A leucine stands out at this binding site, sharing a short loop between two strands with a glycine. It belongs to the target, an HTH gntR-type domain-containing protein from Porphyromonas, whose nearby helices complete the site.

Target sequence: MNPIHPQSIFLQIADQIRDAILVGRYKPGEKIPSVREMAANLEVNPNTVVKAYEQLIAGGLIASQLGVGFFVCEGALERVLALRRNIFFKDIVPSIVKEMHLLHISEEDGTEAIQRSYRSWKEETTDNSKEQ

Starting minibinder, 77 residues: MPLRITLRADGTPEQRASLAVFLQARFEELREAGASPDEILETLAAELLEHARAREDGPTVTASRRDDNLTFRVRAR

The predicted pose of the binder on its target:
């Protein structure tokens, strides 16, 4: 975590919007805030939001309906899922294995730890979401 | 009746996305400032030209209004 060269603010905004799509906060066809509204909400320069929205349009995640606003594209969730799954298997999992090697954690112990963590997450999620 | 805006632009998907975001953001500011449709048409046409010129020599912008429909065309050369 070296702050000497932080990720640019517009990339952070684009990441936040991709995350919102992933978790279902923004649904396909849904209008997202205008540049002005988003800039006010995040307390950033509107030009920074413009750059973020340009990235998202180029990636096919949102589209402009001129005169109306910006909307989440059909298929945006699938695109974000595909990208994030690829990163998980190609980058995250190998990084975990490397750390296990460095820390002398066996494959068996690492697998068991994953299973315990998965069970804990399921129990916590079930308890929190039963209030429907 | 809300204004309808059409943009027809040459260029890469990235260049077209840049024009679209710029246009939508400026349209919202002008509308909130109370600009008339003709003022919006004229202002956006001039600003699109300046925005496009930041990238290349020789772009043209044409703008037309039909009732509540504003159309902007950005052409390379």
């Amino acid at each position: 975590m070296n702050p000497i060269h932080p990720q640019s603010i517009f990339l952070q905004i684009a990441d936040q919007i991709r995350d919102a799509i992933l978790v279902g906060r923004y649904k396909p066809g849904e209008k997202i805030p205008s540049v002005r509204e988003m800039a006010a909400n995040l307390e950033v320069n509107p030009n920074t939001v413009v750059k973020a929205y340009e990235q998202l349009i180029a990636g096919g995640l949102i589209a402009s309906q001129l005169g109306v606003g910006f909307f989440v594209c059909e298929g945006a969730l699938e695109r974000v899922l595909a990208l994030r799954r690829n990163i998980f298997f190609k980058d995250i999992v190998p990084s975990i294995v490397k750390e296990m090697h460095l820390l002398h954690i066996s494959e068996e112990d690492g697998t068991e730890a994953i299973q315990r963590s998965y069970r804990s997450w399921k129990e916590e999620t079930t308890d929190n979401s039963k209030e429907q | 009746m809300p204004l309808r805006i059409t943009l027809r632009a040459d260029g890469t998907p990235e260049q077209r996305a840049s024009l679209a975001v710029f246009l939508q953001a400026r349209f919202e500011e002008l509308r909130e400032a109370g600009a008339s449709p003709d003022e919006i048409l004229e202002t956006l046409a001039a600003e699109l030209l300046e925005h496009a010129r930041a990238r290349e020599d020789g772009p043209t912008v044409t703008a037309s209004r039909r009732d509540d429909n504003l159309t902007f065309r950005v052409r390379a050369r």

The binder meets that leucine, target L66, with its first strand and first helix. All structures and binding outcomes here are computed, and none is measured. Each design modifies the parent sequence, the best one so far, and every replacement is in the binder.

## Design 1

What does Q24V, in the first helix, do to binding?

Prediction: Computed binding goes down. Q24 lies against target L66, G69 and F70 and hydrogen-bonds to the G67 backbone. Valine's short, nonpolar side chain cannot make that bond, a likely cause, although the variant cannot be placed reliably.

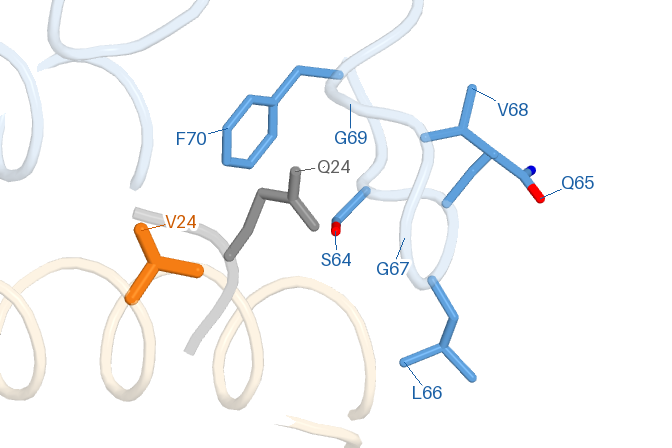
Q24V near target L66, G67, G69 and F70, with the old side chain gray, the new one orange and target residues blue. Throughout, dashed lines are the polar contacts of just the one model drawn; only those that persist from model to model count as bonds in the text.

## Design 2

How does I5T+Q24K, spanning the first strand and helix, fare?

Prediction: The pair is expected to hurt. In the parent sequence, both residues touch target L66 and G67. Threonine is less hydrophobic and lysine puts a charge where an amide was, but without a trustworthy pose neither can be singled out.

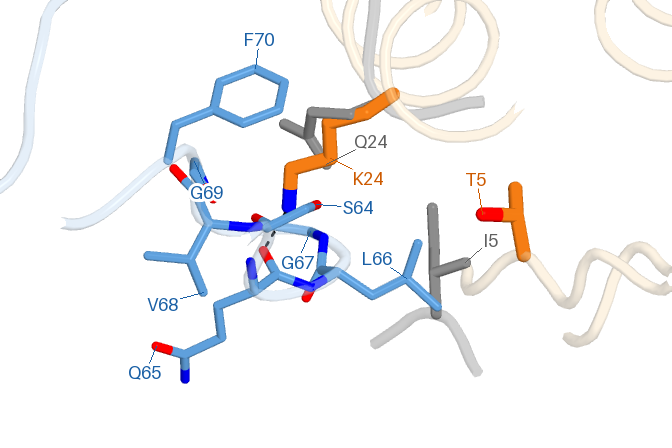
I5T+Q24K beside the target segment from S64 to F70.

## Design 3

What follows from V21P+A25R+E32D, all in the first helix?

Prediction: They are expected to reduce affinity. V21 nestles among target V50, Y53, E54 and F70, A25 meets target V35, and E32 pairs with target R36. Proline may distort the helix and arginine may crowd V35, though the new arrangement is uncertain.

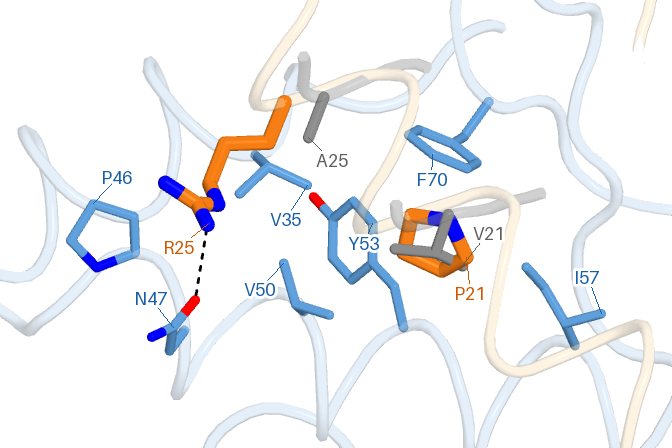
V21P+A25R with target V35, V50, Y53 and F70.

## Design 4

Does F27Y, in the first helix, make a difference?

Prediction: Computed binding is about the same. Either ring rests on target G67, and the added hydroxyl seems to contribute little. The starting binder remains the parent sequence.

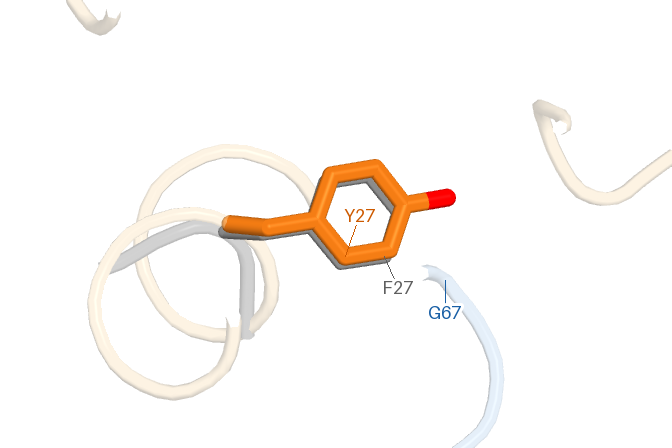
F27Y next to target G67.

## Design 5

What happens with A20V, midway along the first helix?

Prediction: Computed binding goes up sharply, and A20V is kept. Alanine only grazes target S64 and L66. Valine also brushes target I57, while binder A17 gains contact with target E54. Better filling of a small gap is plausible, but such light contacts hardly explain the size of the gain.

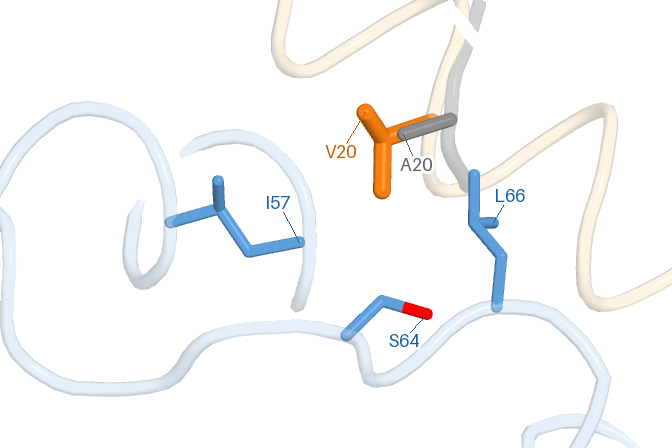
A20V among target I57, S64 and L66.

## Design 6

How does the new parent sequence respond to I5S+Q24V+F27L?

Prediction: The combination is expected to reduce affinity greatly. All three original residues contact the target's L66–G67 loop, and no dependable pose emerges without them. Losing nonpolar surface probably compounds the cost of Q24V seen earlier.

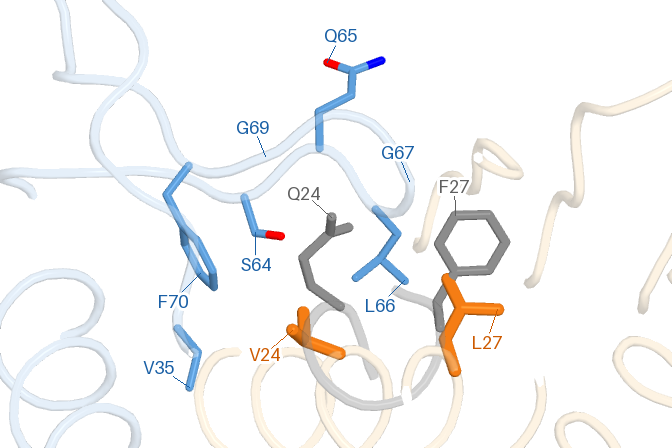
Q24V+F27L near target L66, G67 and F70.

## Design 7

What is the effect of L3V+L7M, in the opening loop and first strand?

Prediction: It is expected to hurt. Position 3 loses its faint touch on target G67, while methionine, like leucine, only skims target L66. Binder V20 gains contact with target S64, but binder S18 loses its hydrogen bond to target E54, which may matter more.

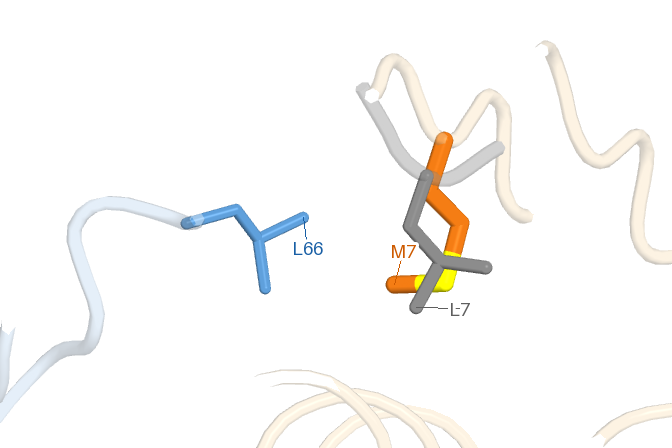
L7M beside target L66.

## Design 8

Where does I5V+L7K+E32Q take binding?

Prediction: Computed binding goes down steeply. The replacements trim a side chain lying on target L66 and G67, put a charge near L66, and neutralize the partner of target R36. Any could contribute, since the variant has no reliable placement.

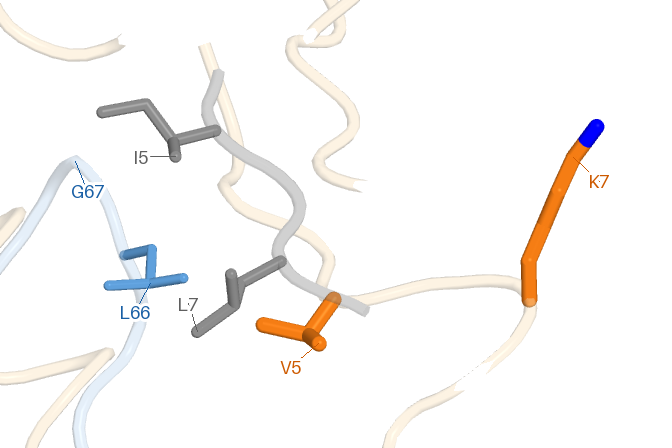
I5V+L7K laid onto the earlier design's pose, with target L66 and G67.

## Design 9

What comes of P13V+E42R, in the first and second helices?

Prediction: The pair is expected to enhance affinity and is carried forward. Valine settles against target A58, which proline scarcely reaches. Position 42 has no lasting target contact before or after. The new packing is a plausible cause, though an indirect effect of the charge reversal remains possible.

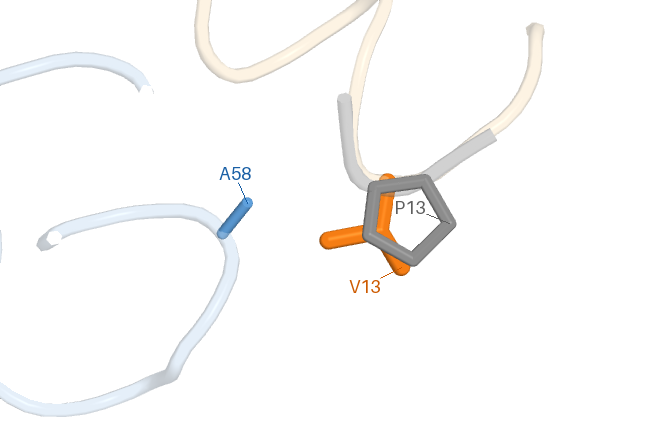
P13V next to target A58.

## Design 10

Does L23I+F27L, in the first helix, shift the balance?

Prediction: Little change in affinity is expected, and the parent sequence stands. Isoleucine preserves the contact with target L66. Leucine largely gives up the ring's contact with target G67, but binder R31 now leans there, perhaps compensating.

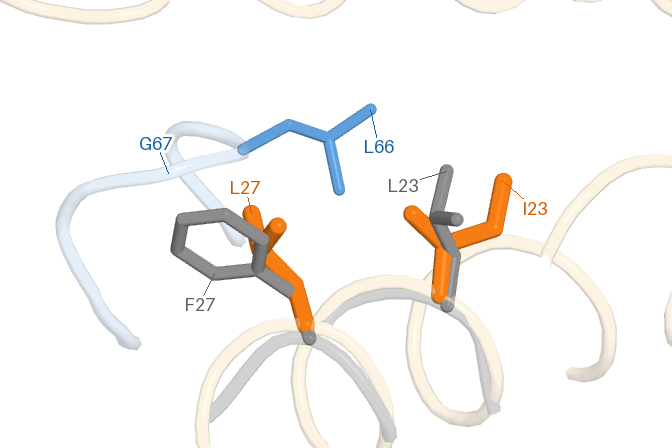
L23I+F27L with target L66 and G67.

## Design 11

What does shortening a first-helix acid with E29D do?

Prediction: Computed binding holds roughly level, so the replacement is not kept. Aspartate forms a salt bridge with target R36, where glutamate has no stable target contact. The cost of shedding water may offset the attraction.

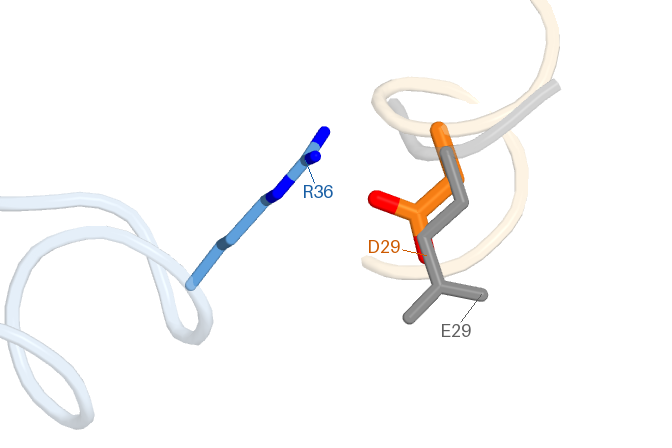
E29D near target R36.

## Design 12

How does L7F+E28D, in the first strand and helix, compare?

Prediction: It is expected to reduce affinity. Phenylalanine presses more fully on target L66, and binder Q24 gains a hydrogen bond to target S64. Position 28 still grazes target S34 but loses light contact with V68 and G69. These changes do not clearly explain the decline.

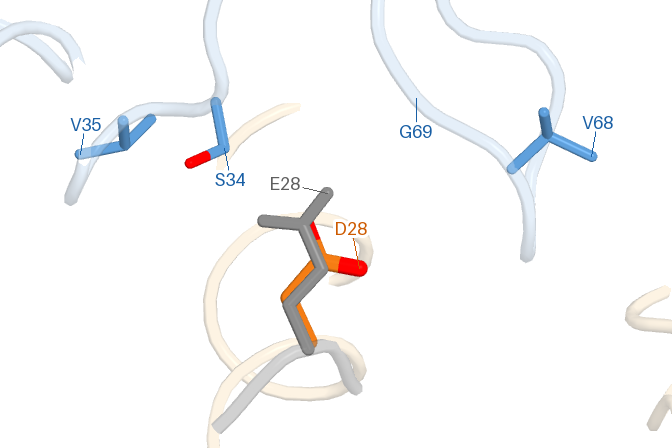
E28D with target S34, V35, V68 and G69.

## Design 13

What results from A25V+E29D, one helical turn apart?

Prediction: Computed binding goes up, and both join the parent sequence. Position 25 still meets target V35, D29 takes over the salt bridge to target R36 from binder E32, and binder Q24 bonds to target S64. Since E29D alone changes little, valine's larger nonpolar surface probably supplies the gain, alone or in concert with aspartate.

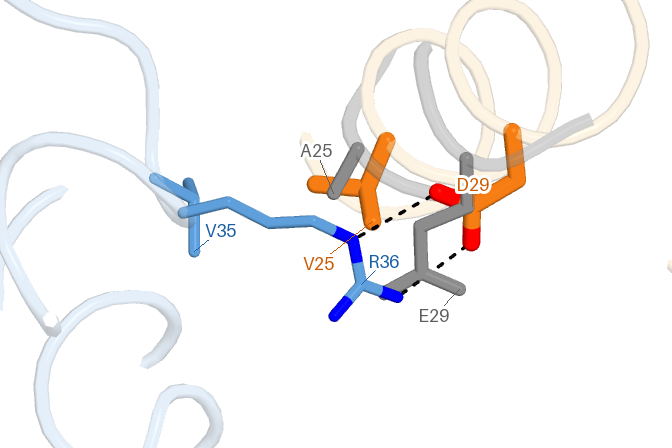
A25V+E29D beside target V35 and R36.

## Design 14

How does L7G+E28I affect this parent sequence?

Prediction: It is expected to hurt badly. Glycine loses a light touch on target L66, and position 28 moves from skimming target S34, V68 and G69 to resting on G67. Binder V20 and Q24 gain contacts with target I57 and G69, respectively. However, binder L23 leaves L66 and the hydrogen bonds to target E54 and S64 vanish, suggesting an unfavorable shift across the interface.

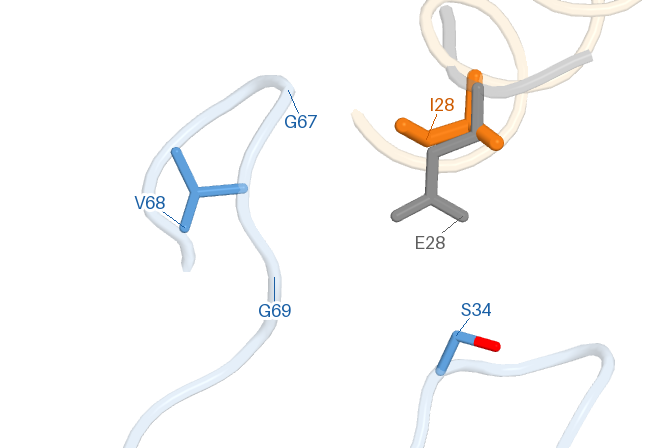
E28I among target S34, G67, V68 and G69.

## Design 15

What about V20M+V21T+L23V, clustered in the first helix?

Prediction: Computed binding goes far down. Methionine lies more firmly on target S64 and L66, and V23 retains L66. Threonine loses target Y53, and binder Q24 loses its bond to S64. A hydroxyl in the largely hydrophobic patch around position 21 is a reasonable suspect, though its effect is not isolated.

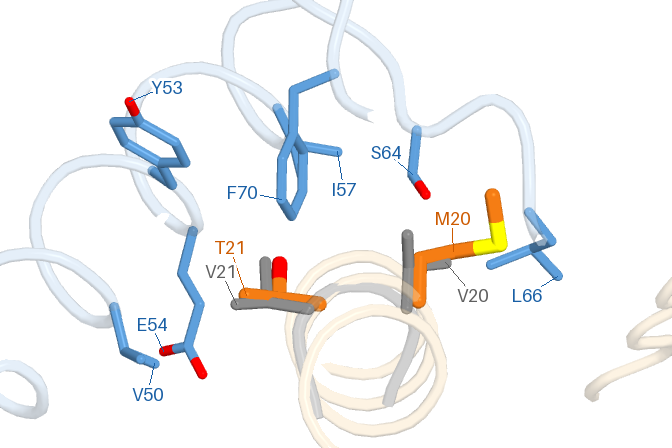
V20M+V21T with target V50, Y53, S64, L66 and F70.

## Design 16

What happens when V25A+F27W shrinks one helix residue and enlarges another?

Prediction: The pair is expected to reduce affinity markedly. Alanine still touches target V35, and tryptophan covers target L66 as well as G67. Binder V21 reaches target I57 and binder E32 regains target R36, but Q24's bond to target S64 disappears. Undoing valine's fit may be costly, though this design cannot separate the replacements.

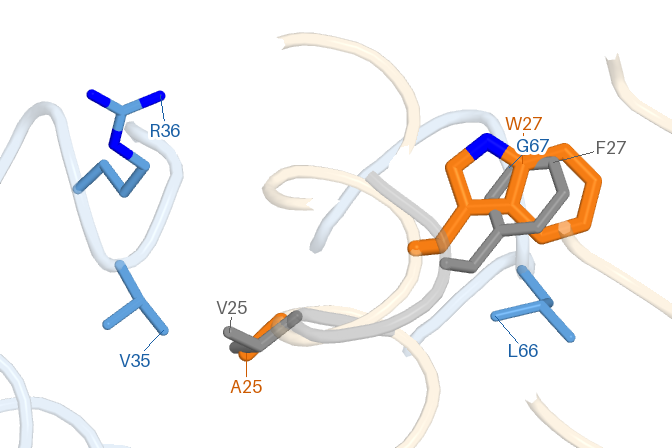
V25A+F27W near target V35, R36, L66 and G67.

## Design 17

How does M1G+I5G+L23V, trimming the opening loop, first strand and first helix, turn out?

Prediction: It is expected to help, and all three are kept. Position 1 still lacks lasting target contact, and V23 stays on target L66. G5 trades side-chain packing on L66 for a backbone-to-backbone hydrogen bond with it. Binder R4, V20 and F27 gain packing against target V68, I57 and L66, respectively. Smaller side chains may allow a closer approach, but the credit belongs to the set.

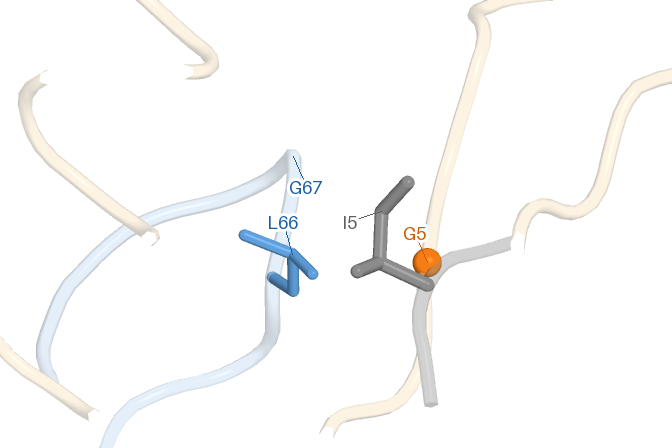
I5G beside target L66 and G67.

## Design 18

What do the larger side chains of L3F+F27W bring?

Prediction: Computed binding hardly moves, and the parent sequence stays. Position 3 still only brushes target G67, and either ring at 27 covers target L66 and G67. This tolerance points toward V25A as the liability in design 16, although the surrounding sequence differs.

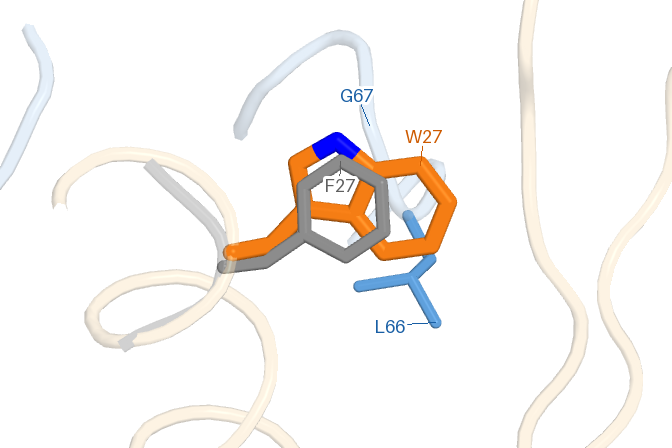
F27W with target L66 and G67.

## What the target wants

Design 17 is the best overall, with predicted binding far above that of the starting binder. It carries M1G+I5G+P13V+A20V+L23V+A25V+E29D+E42R.

Final sequence: GPLRGTLRADGTVEQRASLVVFVQVRFEDLREAGASPDEILRTLAAELLEHARAREDGPTVTASRRDDNLTFRVRAR

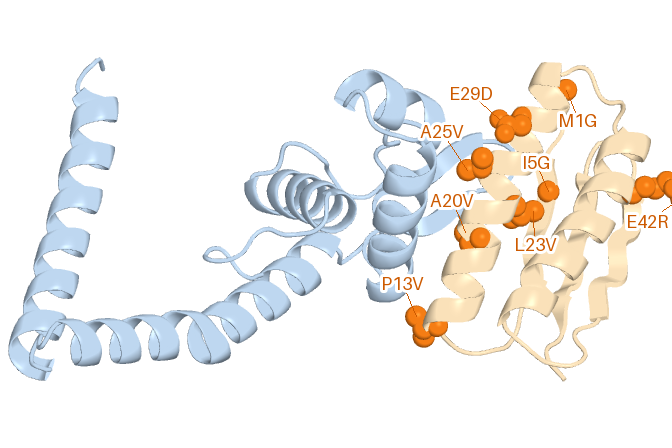
The final complex, with the target pale blue, the binder pale orange and side chains that differ from the start as orange spheres.

The predictions favor a helix that presents compact nonpolar side chains to the target's helices. Binder V13 and A17 sit by target A58, V20 by target I57, V21 among target V50, Y53, E54 and F70, and V25 by target V35. Valine at 20 has the clearest individual support.

Around the target's L66 loop, they favor glutamine at binder position 24, whose amide bonds to target S64 and the G67 backbone. Binder V23, F27 and F72 surround the leucine, and position 27 accepts other aromatic rings. Glycine at 5, introduced together with G1 and V23, accompanies a backbone bond to the loop while binder R4 rests on target V68. An acid at binder position 29 or 32 pairs with target R36, though adding a second salt bridge brings no clear computed gain.

The predictions disfavor valine at 24. With less certainty, because these replacements come in combinations, they also argue against lysine at 24, proline or threonine at 21, alanine or arginine in place of V25, and disturbing binder L7 or E28.